# Editing a nanobody against a Hymenobacter SusG-like domain protein

The target was an alpha-amylase SusG-like C-terminal domain-containing protein from Hymenobacter.

Target sequence, possibly a single domain: MHKLLLAEKRAYKQLLGARVGSAALRVGTPTAYSTANVCAFTKTAGSEQAFVVANVRNSTQAYPLPATLANTTWTYALTGGSFTLGTTLALPAYGYLVLKK

Starting nanobody, numbered sequentially along the chain: QVQLVESGGGSVQAGGSLRLSCAASGKLSNILYVGWFRQAPGKEREGVAALFVPLDSPYYADSVKGRFTVSLDNAKNTVYLQMNSLKPEDTALYYCAAPRYNTYDPLSPSAYDYWGQGTQVTVSA

Here is the predicted structure of the unmutated complex.
């Protein structure tokens, strides 16, 4: 409970910061990719996309990426780092990513 | 391609401490995970600790939890493993590793692609 609330606050703050640099996060059309254990969605505005993925459990979750997202390359919204997602993403307890392209 | 180089190994008496360093040739900000692994003579390589780099979020094997701490220094492009309260059972060759993309299990050696050469840690009774 306590760590879940903190993870939600952290994700919210990162989403607020990322929205300044991302039309997709501000006005994009959402597509849901959630599972029981992982909240996941994209938002698309023209050529811009954002992908948000968050583990809502207090244990490591291996998230199988949907085929449209597997092996795609994204930028981590806060640091500018570049990541290729592969086919399965392990997320720590309450771990999350906010990605853009 | 990332190259990883471990350092900081050595000999220490039980109860002592060592800090291992893993220096990366590529930007750690482009890597989702860095893992620490160890292999004692006659045993299989096992996961010790890992770091989910974007959030600086650690994982620990039960055998080291509370004694070892993994951390990141982005400015030095280096991941550390602080090992406290060392036991003879901690004697092993220690490796840092990174996956090409991501990992399905942060403490599984089979989930990692790039490996350092290893640094020896020896803990005497």
């Amino acid at each position: 409970m306590h760590k879940l609330l903190l993870a939600e606050k952290r994700a919210y703050k990162q989403l607020l910061g990322a929205r300044v640099g991302s039309a997709a996060l501000r006005v994009g059309t959402p597509t849901a990719y959630s599972t029981a254990n992982v909240c996941a969605f994209t938002k698309t505005a023209g050529s811009e996309q954002a992908f948000v993925v968050a583990n809502v459990r207090n244990s490591t979750q291996a998230y199988p990426l949907p085929a449209t997202l597997a092996n795609t390359t994204w930028t981590y919204a806060l640091t500018g780092g570049s990541f290729t997602l592969g086919t399965t993403l392990a997320l720590p307890a309450y771990g999350y990513l906010v990605l853009k392209k | 391609q990332v190259q990883l180089v471990e350092s900081g190994g050595g000999s220490v008496q039980a109860g002592g401490s060592l800090r291992l360093s893993c220096a990366a040739s590529g930007k750690l900000s482009n890597i989702l995970y860095v893992g620490w692994f160890r292999q004692a003579p006659g045993k299989e390589r096992e996961g010790v600790a890992a770091l989910f780099v974007p959030l600086d979020s650690p994982y620990y094997a039960d055998s080291v939890k509370g004694r070892f701490t993994v951390s990141l220094d982005n400015a030095k492009n280096t991941v550390y493993l602080q090992m406290n309260s060392l036991k003879p059972e901690d004697t092993a060759l220690y490796y840092c590793a990174a996956p090409r993309y991501n990992t399905y299990d942060p403490l599984s050696p089979s989930a990692y692609d790039y490996w350092g050469q290893g640094t020896q840690v020896t803990v005497s009774a």

All structures and effects on binding were computed rather than measured.

## Design 1: N30G and Y33G

In the nanobody's CDR1, Asn30 hydrogen-bonded to the backbone of target Ser82, while Tyr33 lay against target Ala90 and bonded to its backbone. Replacing both with glycine was computed to be strongly unfavorable relative to the starting sequence, which remained the current lead. No reliable complex emerged, perhaps because glycine removed side-chain contacts and loosened the loop.

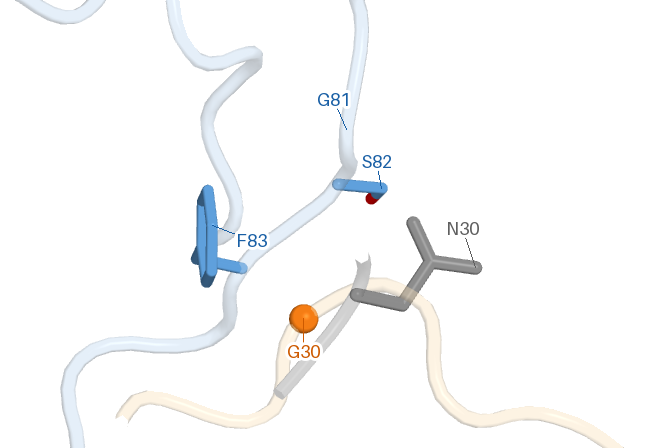
N30G laid onto the earlier pose, with the old side chain gray, the new residue orange and target Gly81, Ser82 and Phe83 blue. In every panel, a dashed line is a polar contact in that particular model; the text goes by what most predictions agree on, which may be fewer bonds.

## Design 2: Y59N and D105E

Tyr59 in CDR2 rested on target Thr60 and Pro92, whereas Asp105 in CDR3 had no steady partner. The computed effect was very unfavorable, and the binder could not be placed with confidence. Losing the aromatic surface may have mattered, though Glu105 could also have disturbed its loop.

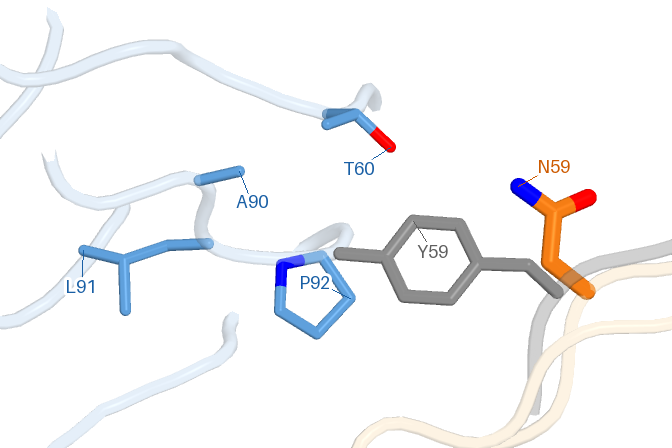
Y59N beside target Thr60 and Pro92.

## Design 3: N30Y and L32M

Asn30 bonded to the backbone of target Ser82, and its CDR1 neighbor Leu32 touched target Phe83 and Leu97. The pair was computed to be about neutral and was not kept. Met32 preserved both hydrophobic contacts, while Tyr30 traded the hydrogen bond for packing against target Gly81. That bond therefore appeared replaceable.

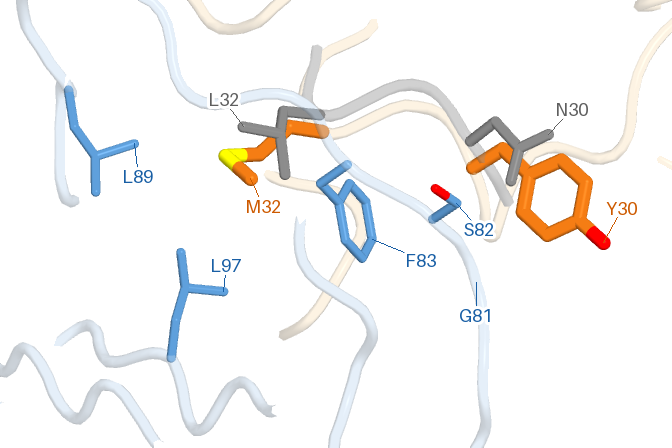
N30Y and L32M with target Gly81, Ser82, Phe83 and Leu97.

## Design 4: P54A and S57E

In CDR2, Pro54 nestled among target Tyr76, Phe83 and Leu97, and Ser57 met target Pro92. These edits were computed to be highly unfavorable. The binder adopted a different pose, with Ala54 on target Leu78 and Glu57 forming a salt bridge to target Lys13. The new pairing apparently could not make up for the original fit.

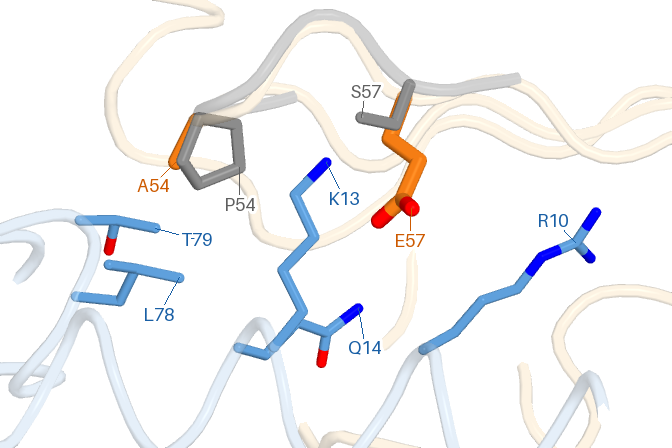
P54A and S57E near target Lys13 and Leu78, with the old binder laid onto the new pose.

## Design 5: L55I and Y101W

Leu55 in CDR2 covered target Gly95 and Tyr96, and Tyr101 in CDR3 lay over target Thr84 and Gly86. The prediction was sharply unfavorable and gave no dependable binding arrangement. Isoleucine's branching near the backbone or tryptophan's larger ring may have fitted poorly.

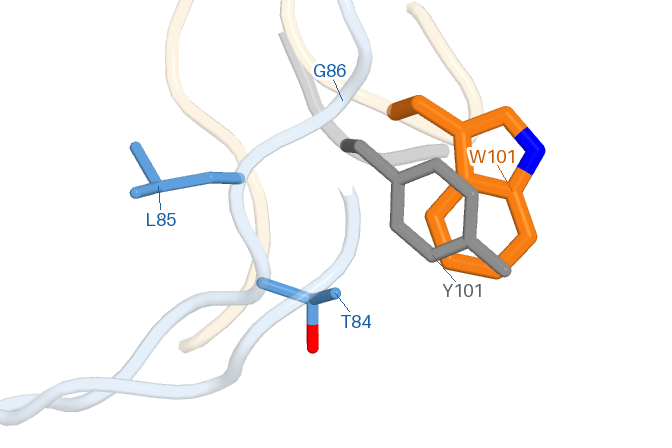
Y101W beside target Thr84, Leu85 and Gly86.

## Design 6: P54W and Y104F

Pro54 contacted the target's Tyr76, Phe83 and Leu97, while Tyr104 in CDR3 leaned on target Thr88. This combination was computed to be strongly unfavorable, leaving the pose uncertain. Tryptophan plausibly crowded a site suited to compact proline, although its effect was not isolated.

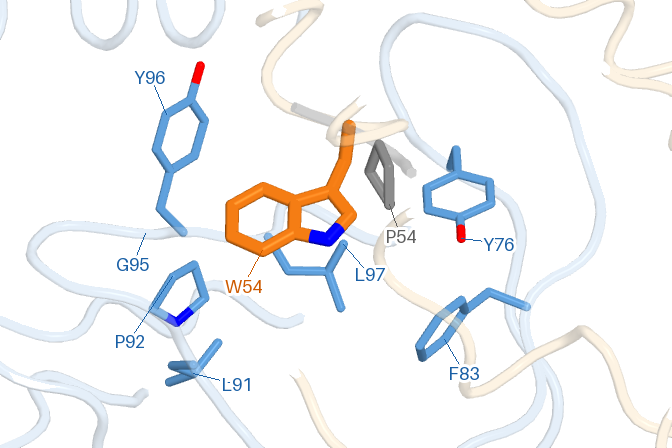
P54W among target Tyr76, Phe83 and Leu97.

## Design 7: N102D and Y104H

In CDR3, Asn102 hydrogen-bonded to the backbones of target Leu85 and Thr88 and touched Leu89, and Tyr104 rested on target Thr88. Computed to be favorable, this design became the current lead, and both edits were carried forward. Asp102 now bonded to the backbone of target Gly86 and sat against Gly86 and Leu89, while His104 retained the Thr88 contact. A carboxylate readily accepts hydrogen bonds from backbone amides, which may suit this target loop, but either edit could have supplied the gain.

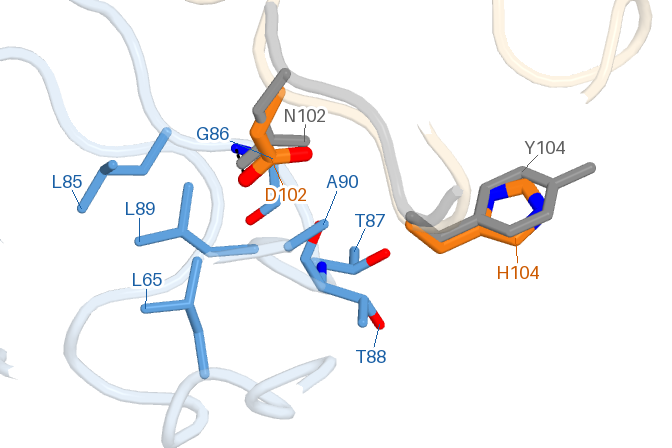
N102D and Y104H with target Gly86, Thr88 and Leu89.

## Design 8: P54R and D102G

Pro54 occupied the patch formed by target Tyr76, Phe83 and Leu97, and Asp102 engaged target Gly86 and Leu89. Against the current lead, the computed result was very unfavorable. Arg54 only grazed target Leu97, Gly102 made a backbone hydrogen bond with target Thr84, and binder Tyr101 lost target Gly86. A long, charged side chain probably suited the hydrophobic patch poorly, and glycine may have let CDR3 shift.

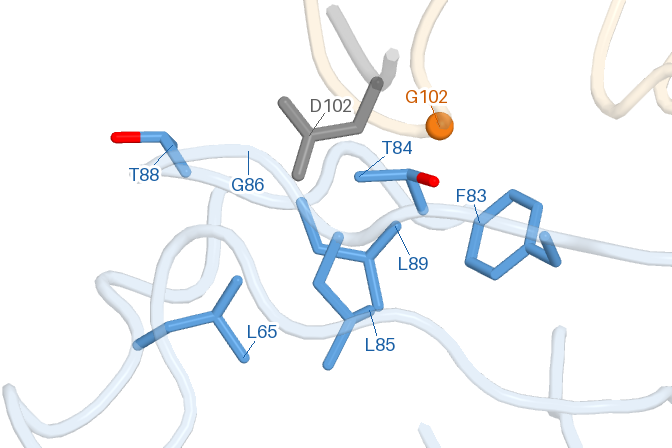
D102G near target Thr84, Gly86 and Leu89.

## Design 9: S29F and L55F

Ser29 in CDR1 lightly brushed target Gly81 and Phe83, while Leu55 lay against target Gly95 and Tyr96. Two phenylalanines here were computed to be highly unfavorable. With no trustworthy complex to inspect, crowding by either ring remained only a possible explanation.

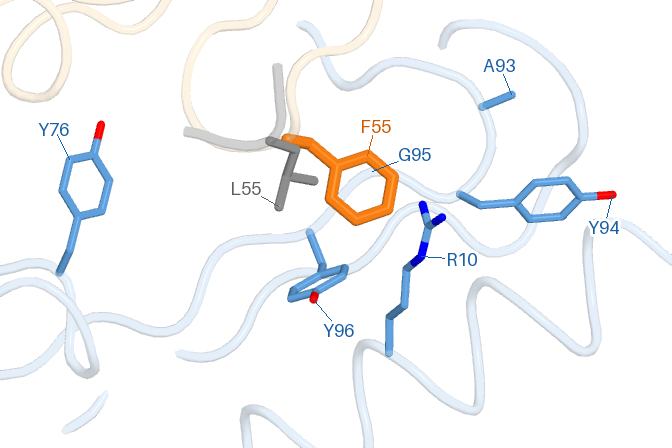
L55F beside target Gly95 and Tyr96.

## Design 10: L32E and Y101M

Leu32 met target Phe83 and Leu97, and Tyr101 met target Thr84 and Gly86. The edits came out strongly unfavorable in the prediction, which settled on no clear pose. Burying glutamate against hydrophobic residues would likely be costly, and losing the tyrosine ring may have added to that.

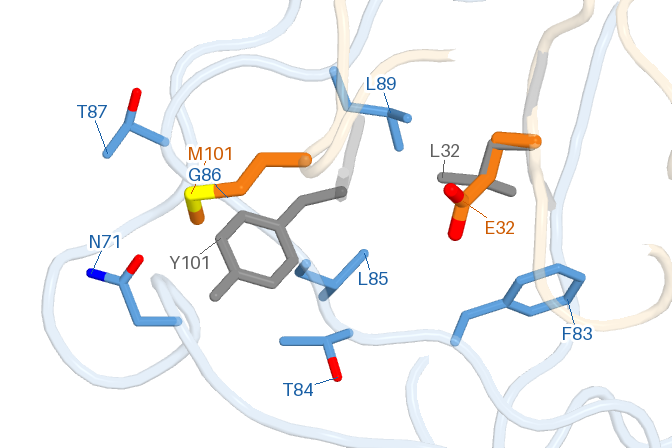
L32E and Y101M laid onto the earlier pose near target Phe83, Thr84 and Gly86.

## Design 11: F52W and D102G

Phe52 in CDR2 pressed against target Leu91, Pro92 and Leu97, while Asp102 bonded to target Gly86. The computed change was very unfavorable, and the binder's placement became unreliable. Tryptophan may have been too large, but D102G had also been part of the heavy loss in design 8.

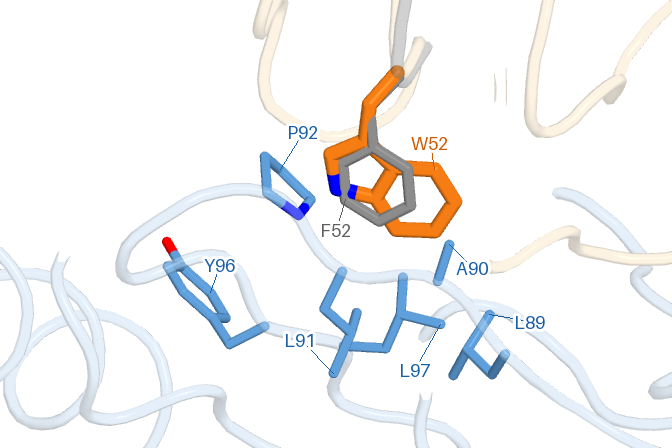
F52W laid onto the earlier pose beside target Leu91, Pro92 and Leu97.

## Design 12: D102L and L107F

Asp102 contacted target Gly86 and Leu89, whereas Leu107, also in CDR3, made no lasting target contact. Together the edits were computed to be sharply unfavorable, with no credible complex. Leucine's side chain cannot hydrogen-bond to the target backbone as asparagine and aspartate did, which offered one likely cause.

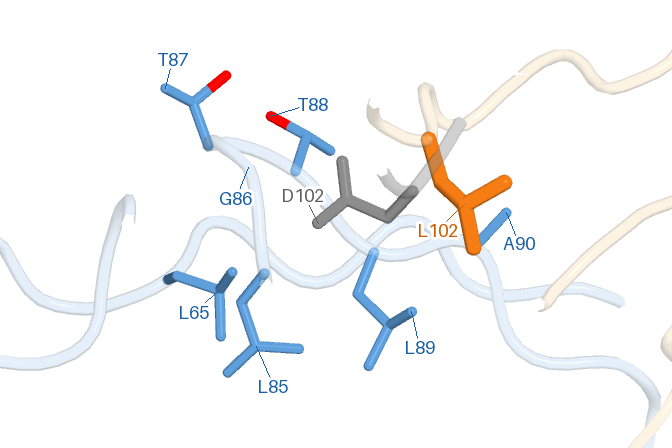
D102L laid onto the earlier pose near target Gly86, Thr88 and Leu89.

## Design 13: S29A and N30P

Ser29 skimmed target Gly81 and Phe83, and Asn30 bonded to target Ser82. This design was computed to be unfavorable. Ala29 had no steady partner, and Pro30 only brushed target Tyr76, Ser82 and Phe83. Unlike tyrosine in design 3, proline offered little packing in exchange for the bond, which may have contributed.

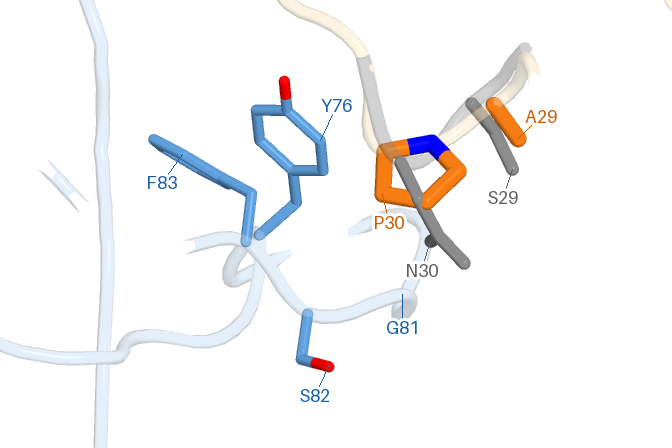
S29A and N30P with target Tyr76, Gly81, Ser82 and Phe83.

## Design 14: N30H and S57D

Asn30 held the backbone of target Ser82, while Ser57 sat against target Pro92. The computed outcome was unfavorable, although His30 met target Gly81 and Asp57 stayed on Pro92. These contacts did not explain the decline, though a charge beside the nonpolar proline was one candidate.

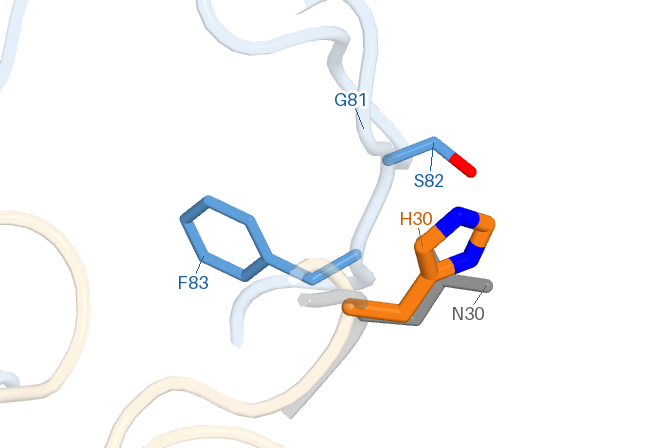
N30H beside target Gly81, Ser82 and Phe83.

## Design 15: L32I and Y59I

Leu32 touched target Phe83 and Leu97, and Tyr59 touched target Thr60 and Pro92. The two isoleucines were computed to be favorable and joined the current lead. Ile32 kept only the Phe83 contact and Ile59 only Pro92, while binder Pro106 now reached target Thr60. Compact, branched side chains may have let the loops settle more closely, though neither edit was tested alone.

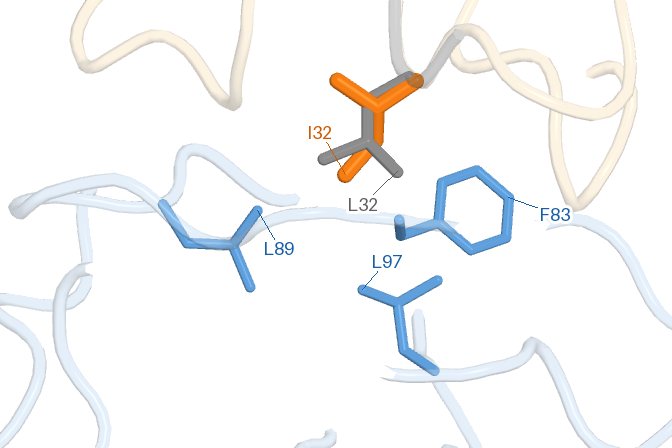
L32I near target Phe83, Leu89 and Leu97.

## Design 16: I32M and I59H

Ile32 rested on target Phe83, and Ile59 on target Pro92. Replacing them was computed to be unfavorable. Yet Met32 added target Leu89 and Leu97, His59 added packing and a hydrogen bond with target Thr60, and binder Tyr101 gained target Leu85. The contacts did not account for the result. Restraining flexible methionine or partly burying polar histidine may have outweighed them.

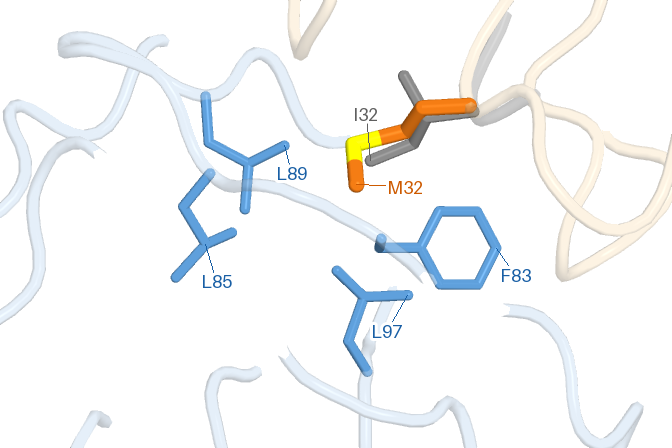
I32M among target Phe83, Leu85, Leu89 and Leu97.

## Design 17: L55A and Y101F

Leu55 covered target Gly95 and Tyr96, while Tyr101 now lay on target Thr84. In the prediction, this pair was highly unfavorable. Ala55 scarcely reached Tyr96, whereas Phe101 stayed on Thr84. Lost leucine packing seemed the simpler explanation, but the missing tyrosine hydroxyl could also have mattered.

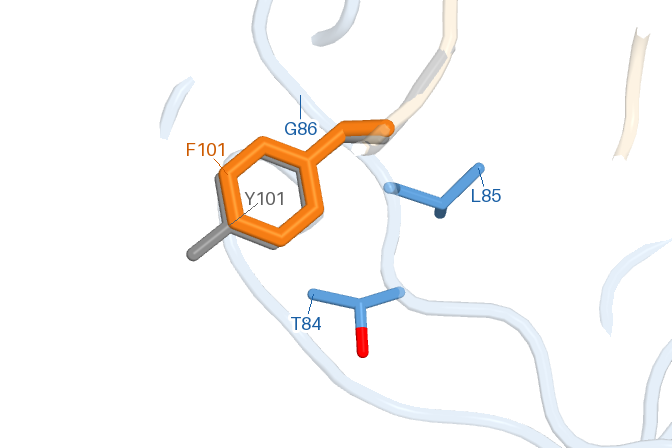
Y101F beside target Thr84, Leu85 and Gly86.

## Design 18: Y33T and Y101F

Tyr33 lay against target Ala90 and bonded to its backbone, and Tyr101 contacted target Thr84. The edits were computed to be strongly unfavorable and yielded no convincing pose. Threonine was perhaps too short to replace Tyr33, although Y101F, shared with design 17, was also suspect.

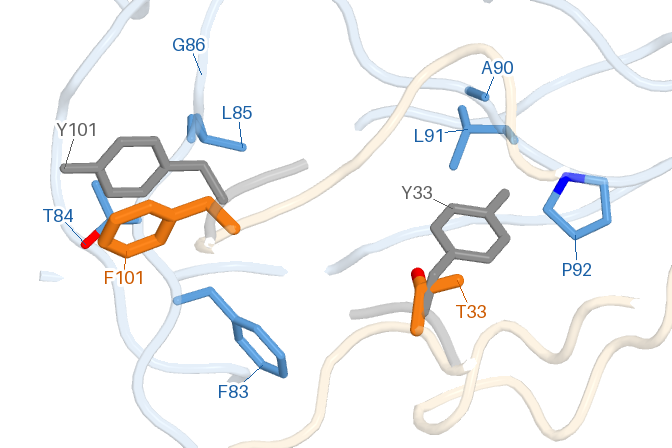
Y33T and Y101F laid onto the earlier pose near target Thr84 and Ala90.

## What the predictions favor for this target

Design 15 was the best overall. With L32I, Y59I, N102D and Y104H, it was computed to be far more favorable than the start and had a confidently predicted interface.

Final sequence: QVQLVESGGGSVQAGGSLRLSCAASGKLSNIIYVGWFRQAPGKEREGVAALFVPLDSPIYADSVKGRFTVSLDNAKNTVYLQMNSLKPEDTALYYCAAPRYDTHDPLSPSAYDYWGQGTQVTVSA

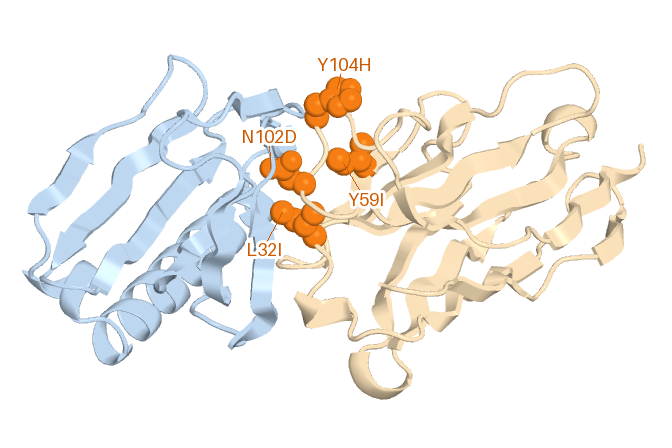
The final complex, with the target pale blue, the binder pale orange and side chains that differ from the start as orange spheres.

The predictions favored closely fitted hydrophobic side chains over the target's strands and adjoining loops. Binder Ile32, Phe52 and Pro54 covered the patch around target Phe83 and Leu97, binder Leu55 lay on target Gly95 and Tyr96, and binder Ser57 and Ile59 met target Pro92. Binder Tyr101, His104 and Pro106 extended the packing to target Thr84, Thr88 and Thr60, respectively.

Hydrogen bonds went to the target's backbone, from binder Tyr33 and Thr103 to Ala90, from binder Asp102 to Gly86, and from the more replaceable binder Asn30 to Ser82. The favored designs kept tyrosine at binder positions 33 and 101 and a short, hydrogen-bonding side chain at 102.

Because edits came in pairs, lessons about single positions remained inferences. The predictions argued against charge at binder positions 32, 54 and 57, larger rings at 52, 54 and 55, and trimming 33, 54, 55 or 102 to much smaller residues. Extra contacts alone did not ensure better predicted binding.